A phenylalanine on a strand of the target offers its ring to the binder, in a site that also takes in loop backbone and charged side chains from neighboring helices. The target is a MarR-family DNA-binding transcriptional regulator from Actinomycetes, and the binder is a 65-residue minibinder. Every structure and binding verdict here comes from computation rather than experiment.

Target sequence: MRENVAMSTNQATGSSGGHTTSSPGSVTLGPGPDSELTWLLHRAAQRMHAAVGAAAARHGATLRDHIVLSALDKTQGLTQIELGQALGVDKTTLVAELDRLEKAGLIGRAVDSRDRRARIPFLTPAGDRLRAEIAADATAAEHAAVDVVDPALLGPLKEVLYAIIGSTEDPGSCI

Starting binder, the first baseline: GIDIAEFYNDPKVQRLLDLLNQERRLEFLLKHVSSHKEEIRRGLEEVREEIREAAEEVYEKFFGR

Predicted starting complex, target first:
């Protein structure tokens, strides 16, 4: 049985294009609990990205910097192609990010011994230090962002999100 | 004795464990890449020196003083 929350009462007006009602003196900018899953996920991801990105920014890094450096810490010897698949990042965006990180001395890119055309990005000692500094703040930011959630729901939530993502050969948890 | 949960949650212990993971990754790379080996070896030497320093800090905190 799907649970209806009291907040859905604002749909009595019959306006199908906008389910959010504003009361005088305040603005409620959807989505609501009954909104499309795509809209809910989009806004939730934006909130998480803002929190984690702020943590990265305190160390002079972008959210994407953090995501890539964290993936290199959490995985072992992925090629650039495999890394892009694991992160869900298109090749052009990933190559540009890796170029920038390499120029900053945070990563290197070695040739795969089994395939001379494949590159394996890896963390330098400087990259590992930055990653570790960001990781502490990013973990705290993520925990704070989900603190309003009943802890018993976080496990099931992760299961649902993972099922939506689908099966991949992910060598480990990224990010 | 030492509370195992408290030990593994200590920041000095966490740093040591992180460095040991870095060492493991670099050793893996040396076995699986055909370029940048000297750079990776230098990184490995740096990490190993940091491991020695971190291990001394853990020892002093929990076993020496």
């Amino acid at each position: 049985m799907r649970e209806n929350v009291a907040m859905s009462t604002n749909q009595a007006t019959g306006s199908s294009g906008g389910h959010t009602t504003s009361s005088p003196g305040s603005v409620t900018l959807g989505p609501g609990p009954d909104s499309e899953l795509t809209w809910l996920l989009h806004r939730a991801a934006q909130r998480m990205h803002a929190a984690v990105g702020a943590a990265a920014a305190r160390h002079g890094a972008t959210l994407r910097d953090h995501i890539v450096l964290s993936a290199l810490d959490k995985t072992q010897g992925l090629t650039q192609i495999e890394l892009g698949q694991a992160l869900g990042v298109d090749k052009t965006t990933l190559v540009a990010e890796l170029d920038r990180l390499e120029k900053a001395g945070l990563i290197g890119r070695a040739v795969d011994s089994r395939d001379r055309r494949a590159r394996i990005p890896f963390l330098t000692p400087a990259g590992d230090r930055l990653r570790a500094e960001i990781a502490a703040d990013a973990t705290a930011a993520e925990h704070a962002a989900v603190d309003v959630v009943d802890p018993a729901l976080l496990g099931p939530l992760k299961e649902v999100l993972y099922a939506i993502i689908g099966s991949t050969e992910d060598p480990g948890s990224c990010i | 004795g030492i509370d195992i949960a408290e030990f593994y949650n200590d920041p000095k212990v966490q740093r040591l464990l992180d460095l040991l993971n870095q060492e493991r990754r670099l050793e893996f790379l040396l076995k699986h890449v055909s370029s940048h080996k000297e750079e990776i070896r230098r990184g490995l030497e740096e990490v190993r020196e940091e491991i020695r320093e971190a291990a001394e800090e853990v020892y002093e905190k929990f076993f020496g003083r």

In round 1, the binder's arginine 25 to glutamine mutation is predicted to compromise affinity severely. Arg25, on the second helix, packs against the target's Asp73 and forms salt bridges with it and Asp128. The variant has no reliable docked model, which suggests that the starting interface leans on this arginine.

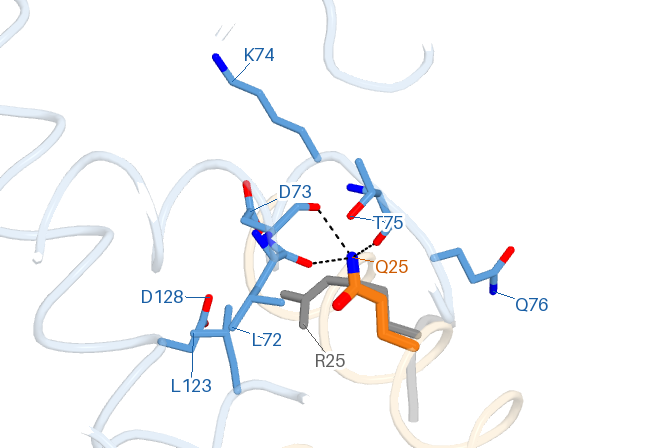
Arginine 25 to glutamine near target Asp73 and Asp128, with the old side chain gray, the new one orange and target residues blue. The close-ups each come from a single predicted structure, whose polar contacts are dashed; only those that persist from model to model count as bonds in the text.

In round 2, glutamate 46 to lysine makes the predicted interaction weaker than the baseline's. Glu46, on the binder's third helix, rests against the target's Pro125, while the lysine variant cannot be placed with confidence. The charge reversal may matter, but that contact alone does not explain the loss.

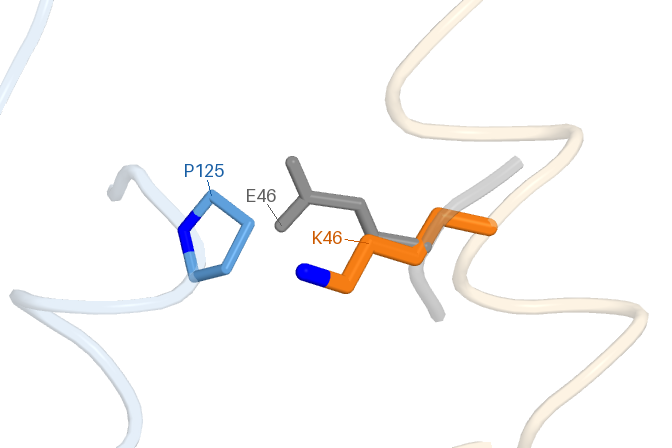
Glutamate 46 to lysine beside target Pro125.

Round 3 combines aspartate 18 to glutamine, glutamine 22 to lysine, phenylalanine 28 to threonine and valine 33 to methionine, and the binder is greatly impaired in modelled binding. The original residues respectively pair with the target's Arg131 and lie against Asp128, the Gln76–Gly77 loop and Ala110. No dependable complex emerges, and the blame cannot be divided.

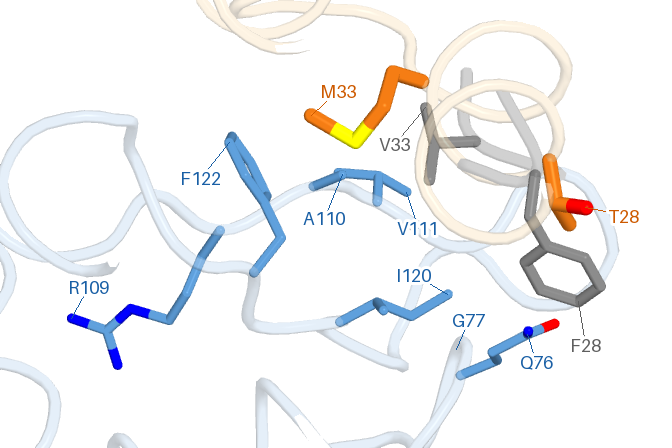
Valine 33 to methionine and phenylalanine 28 to threonine, with target Gln76, Gly77 and Ala110.

Round 4 brings arginine 24 to histidine, arginine 25 to lysine, phenylalanine 28 to leucine and valine 33 to threonine, which sharply reduce predicted affinity. Arg24 only grazes the target's Gln76, but the other three make steady contacts. Lysine keeps the charge and leucine stays hydrophobic, yet docking becomes uncertain, so even conservative swaps offer no guarantee in combination.

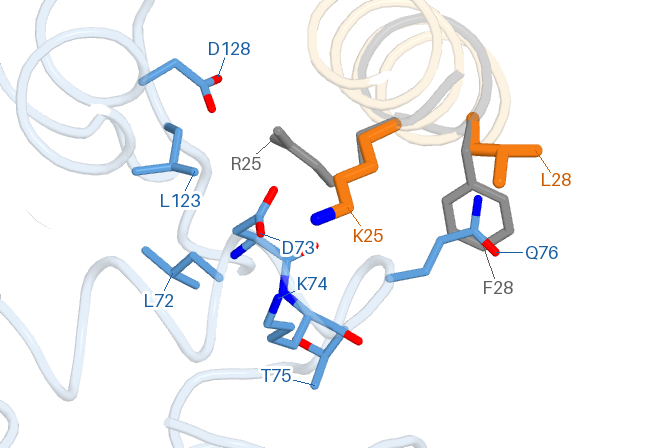
Arginine 25 to lysine and phenylalanine 28 to leucine, overlaid on the baseline pose near target Asp73, Gln76 and Asp128.

In round 5, valine 33 to asparagine, serine 34 to lysine, glutamate 39 to tryptophan and glutamate 46 to valine make the computed interaction much weaker. In the baseline, the binder's loop residues Val33 and Ser34 lie along the target's Ala110–Ser113 stretch, with Ser34 bonding backbone to backbone with Val111. Glu39 and Glu46 border the target's Phe122–Pro125 stretch. The variant finds no convincing position.

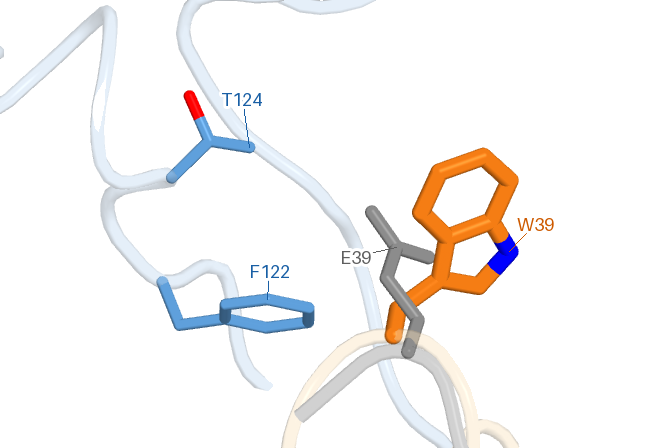
Glutamate 39 to tryptophan, overlaid on the baseline pose beside target Phe122 and Thr124.

Round 6 isolates glutamate 39 to tryptophan, and the binder is again badly impaired in predicted binding, with no trustworthy pose. Glu39, on the third helix, merely brushes the target's Phe122 and Thr124, so crowding by the bulky indole is likelier than a lost contact. This mutation could account for round 5, though that does not clear its companions.

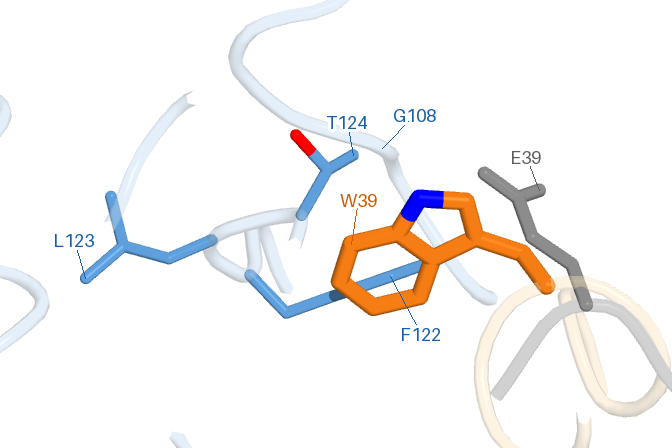
Glutamate 39 to tryptophan, superimposed on the baseline pose near target Phe122, Leu123 and Thr124.

In round 7, histidine 36 to tryptophan is expected to cost a great deal of affinity. From the binder's loop, His36 hydrogen-bonds to the backbone of the target's Arg109 and sits against Ala110 and Phe122. The variant does not dock reliably, perhaps because a double ring is too large for this spot.

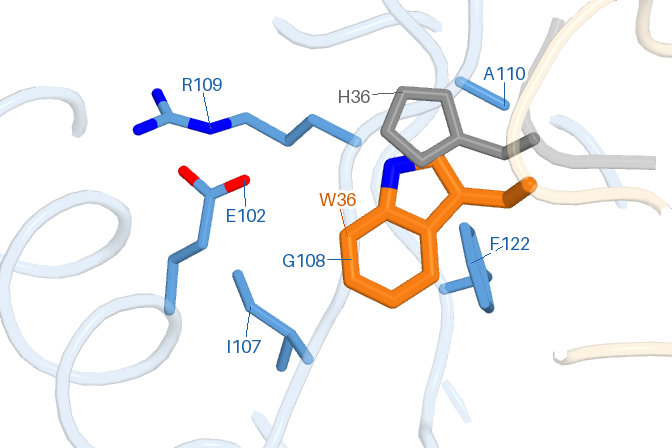
Histidine 36 to tryptophan, with target Arg109, Ala110 and Phe122.

In round 8, arginine 25 to glycine makes the modelled interaction far weaker and leaves the pose unresolved. Glycine offers nothing to the target's Asp73 or Asp128, and it also tends to destabilize helices. Either could contribute.

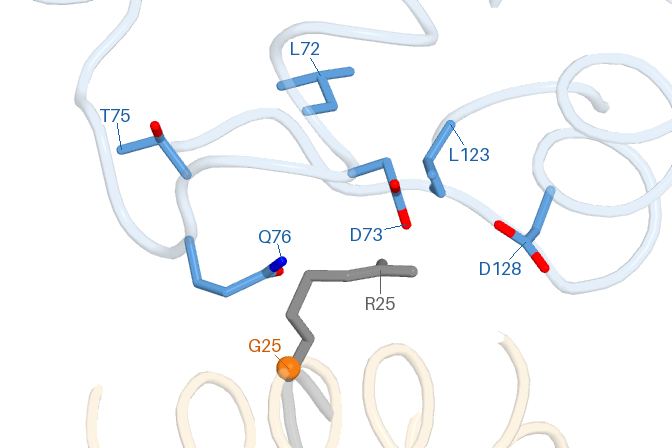
Arginine 25 to glycine near target Asp73 and Asp128.

Carrying leucine 26 to tyrosine, the binder of round 9 is greatly improved in predicted binding. Leu26, on the second helix, has no steady target contact, whereas Tyr26 hydrogen-bonds to the backbone of the target's Leu123. The ring presumably holds its hydroxyl out to a partner that leucine cannot bond with. A like-charge approach between binder Asp18 and target Asp128 also disappears. This variant becomes the baseline.

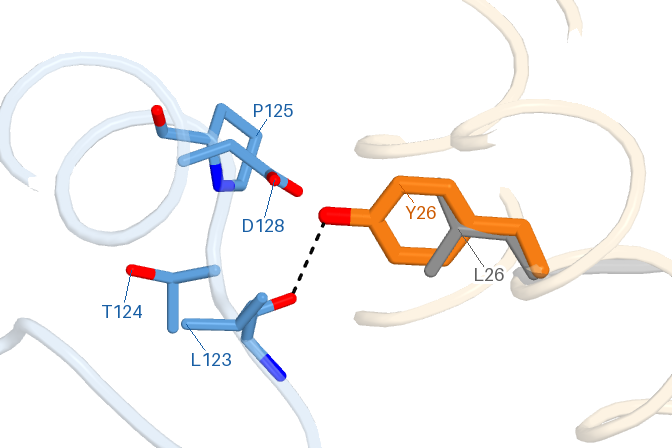
Leucine 26 to tyrosine, with target Leu123, Pro125 and Asp128.

Round 10 joins aspartate 18 to threonine, arginine 25 to tryptophan, tyrosine 26 to lysine and histidine 36 to tyrosine, and computed affinity falls steeply. The set removes the side chains that pair with the target's Arg131, Asp73 and Asp128, along with the new tyrosine, and enlarges the ring next to Phe122. Without a credible complex, no single cause stands out.

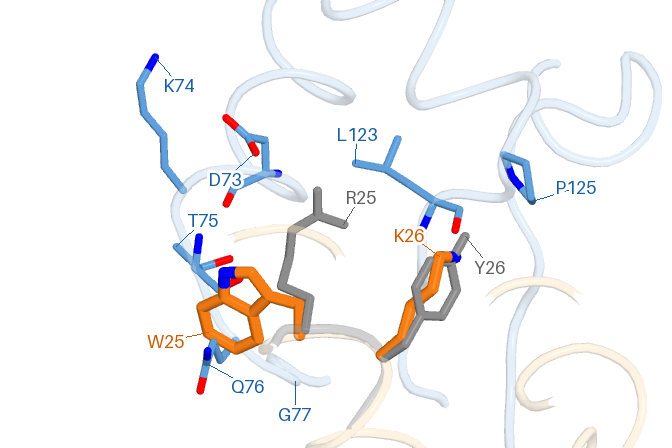
Arginine 25 to tryptophan and tyrosine 26 to lysine, overlaid on the baseline pose near target Asp73 and Leu123.

In round 11, glycine 43 to tyrosine makes the predicted interaction stronger. Gly43 hardly reaches the target's Pro125, but Tyr43 packs against Phe122, Thr124 and Pro125. Aromatic rings sit well on proline and on other aromatics, so the tyrosine probably fills a gap, and it may steady the third helix too. It joins Tyr26 in the baseline.

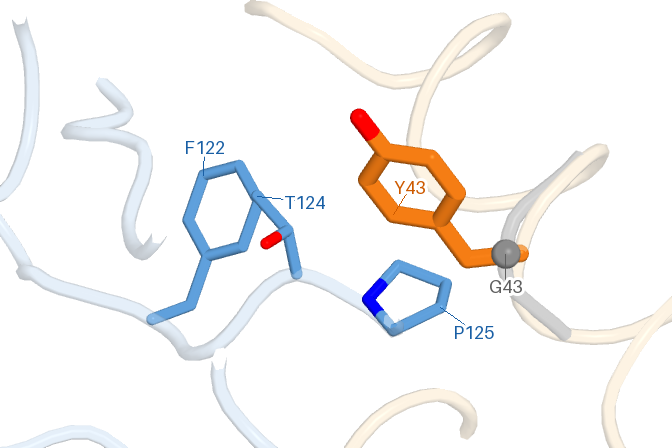
Glycine 43 to tyrosine against target Phe122, Thr124 and Pro125.

Round 12 returns to arginine 25 to glutamine, and the binder is essentially unchanged in modelled binding. The salt bridges go, but so does arginine's closeness to the target's positive Arg131, and Gln25 hydrogen-bonds to the backbone of Leu72, Asp73 and Thr75. Binder Gln22 gains contact with Leu123, while His36 loses Phe122. The contrast with round 1 suggests that the two tyrosines now anchor the binder well enough for an amide to serve. The baseline keeps Arg25.

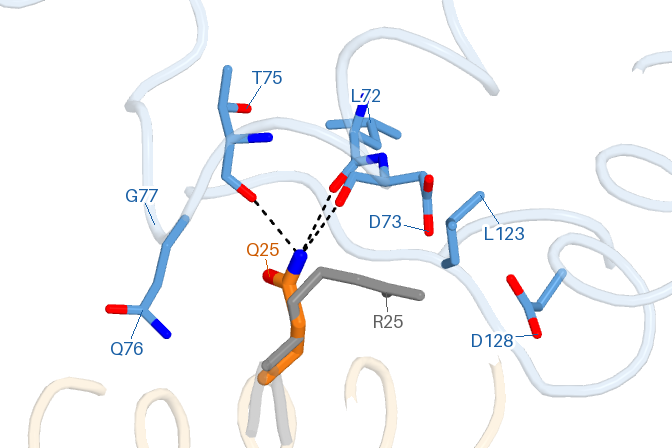
Arginine 25 to glutamine, with target Leu72, Asp73, Thr75 and Asp128.

In round 13, asparagine 21 to isoleucine, leucine 29 to lysine, serine 34 to aspartate and glutamate 39 to proline heavily compromise predicted affinity, and no clear pose survives. Isoleucine cannot repeat Asn21's side-chain hydrogen bonding to the target's Asp73, and lysine puts a charge where Leu29 meets Phe122. Aspartate adds charge to the loop near Ser113, and proline may disturb the third helix. Any of these could be responsible.

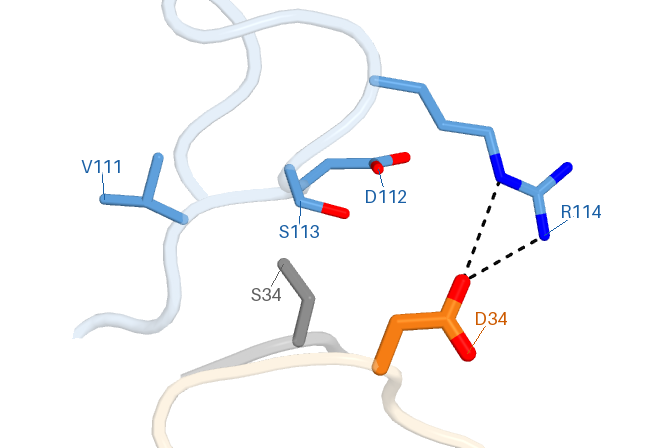
Serine 34 to aspartate beside target Val111, Asp112 and Ser113.

Round 14 makes arginine 25 to isoleucine, tyrosine 26 to isoleucine, serine 34 to threonine and glutamate 46 to lysine, giving a much weaker computed interaction and uncertain docking. The isoleucine side chains cannot hydrogen-bond to the target's Asp73 or Leu123, and threonine adds a branch near Ser113. Glu46 by now pairs with the target's Arg129, which would repel lysine. These effects cannot be separated.

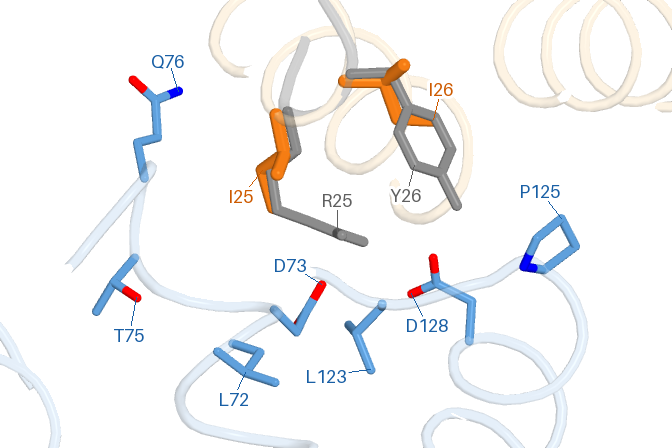
Arginine 25 and tyrosine 26, each changed to isoleucine, overlaid on the baseline pose near target Asp73, Leu123 and Asp128.

With valine 33 to tyrosine, the binder of round 15 is strongly impaired in predicted binding. Tyr33 keeps valine's contact with the target's Ala110 and adds Asp112 and Ile120. However, binder His32 loses its backbone-to-backbone bond with Ser113, Arg25 shifts its packing from Asp73 to Leu123, and Asp18 again nears Asp128. The ring appears to win local contact by displacing the rest of the interface.

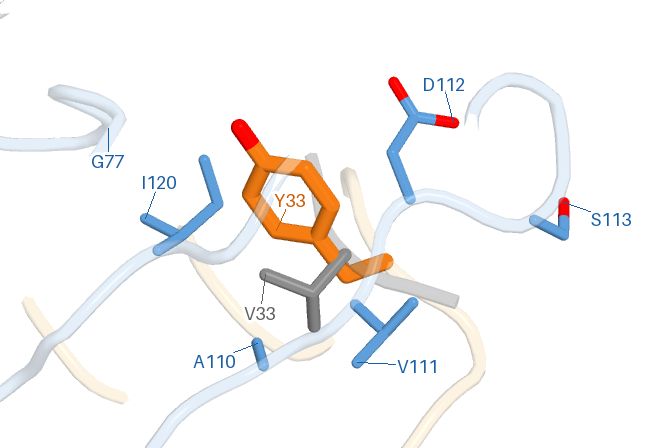
Valine 33 to tyrosine among target Ala110, Asp112 and Ile120.

In round 16, tyrosine 43 to tryptophan is predicted to lower affinity drastically. Trp43 touches the same target residues, Phe122, Thr124 and Pro125, while binder Arg25 stops packing on Asp73 and moves away from Arg131. The larger ring may nudge the binder aside, but the contacts do not explain so large a loss.

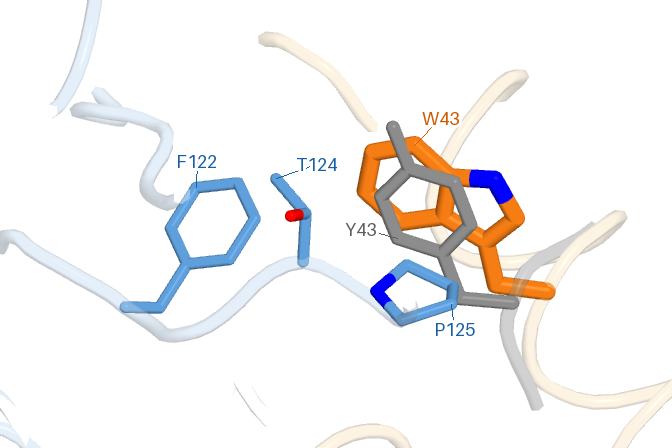
Tyrosine 43 to tryptophan against target Phe122, Thr124 and Pro125.

In round 17, isoleucine 40 to serine makes the modelled interaction far weaker, with no reliable placement. Ile40, on the third helix, joins Leu29 and Tyr43 around the target's Phe122. A small polar side chain probably leaves a hole in that hydrophobic cluster.

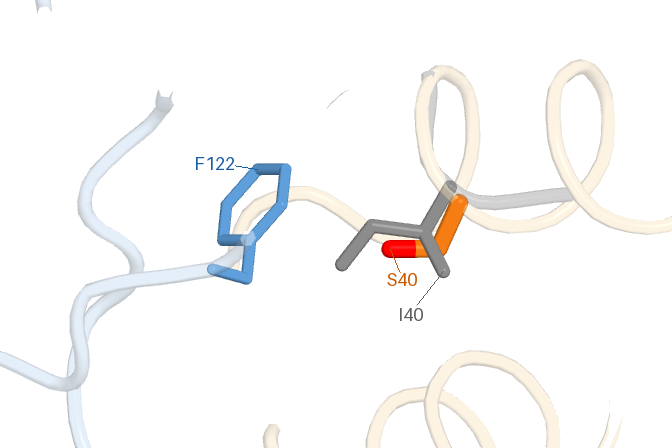
Isoleucine 40 to serine, superimposed on the baseline pose beside target Phe122.

Round 18 combines glutamine 22 to leucine, arginine 25 to glutamine, phenylalanine 28 to tyrosine and histidine 36 to glutamate, and the binder is improved in predicted binding. Leu22 still lies against the target's Asp128, and Tyr28 against Gln76 and Gly77. Gln25 makes the backbone bonds seen in round 12, Glu36 keeps Ala110 but leaves Phe122, and binder Glu50 gains a salt bridge with Arg129. Gln25 alone is neutral, so the gain seems to need one or more of its companions. All four enter the baseline.

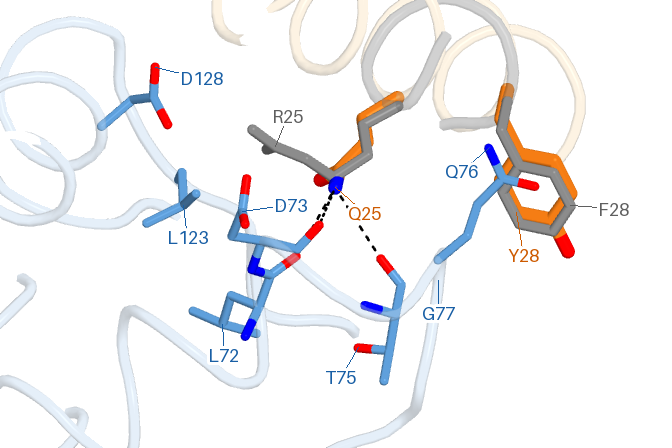
Arginine 25 to glutamine and phenylalanine 28 to tyrosine, with target Leu72, Asp73, Thr75, Gln76 and Gly77.

In round 19, glutamate 50 to arginine leaves expected affinity about the same. This third-helix position trades its salt bridge with the target's Arg129 for a like-charge approach, and Glu46 loses its bridge as well. These pairs evidently add little, perhaps because water screens them. The baseline keeps Glu50.

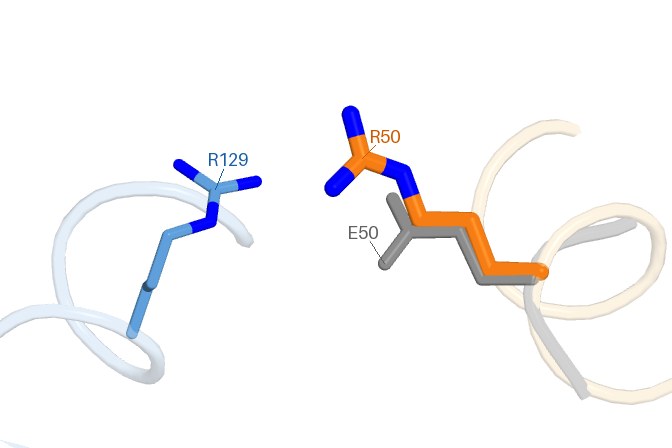
Glutamate 50 to arginine beside target Arg129.

The best design overall is that of round 18, with a confidently modelled interface and far better predicted binding than the start. It carries Leu22, Gln25, Tyr26, Tyr28, Glu36 and Tyr43.

Final sequence: GIDIAEFYNDPKVQRLLDLLNLERQYEYLLKHVSSEKEEIRRYLEEVREEIREAAEEVYEKFFGR

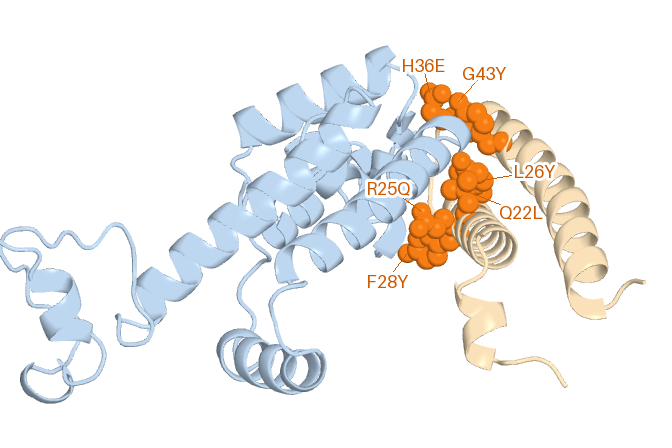
The final complex, with the target pale blue, the binder pale orange and side chains that differ from the start as orange spheres.

The predictions favor a binder that surrounds the target's Phe122 with hydrophobic side chains and hydrogen-bonds to nearby backbone. That means Leu29 and Ile40 against the ring, Tyr43 extending to Pro125, and Tyr26 reaching the Leu123 backbone. Position 25 calls for a hydrogen-bond donor near Asp73: arginine, or glutamine once both tyrosines are present. The best model also keeps Asn21 on Asp73, an aromatic at 28 against Gln76 and Gly77, and binder residues 32 to 36 along Ala110–Ser113, with a compact valine at 33.

Salt bridges to Arg129 look dispensable, although lysine at 46 is disfavored. The predictions also argue against tryptophan at 36, 39 or 43, tyrosine at 33, glycine at 25 and serine at 40. Added bulk is favored where it reaches unused target surface without unseating the contacts already there.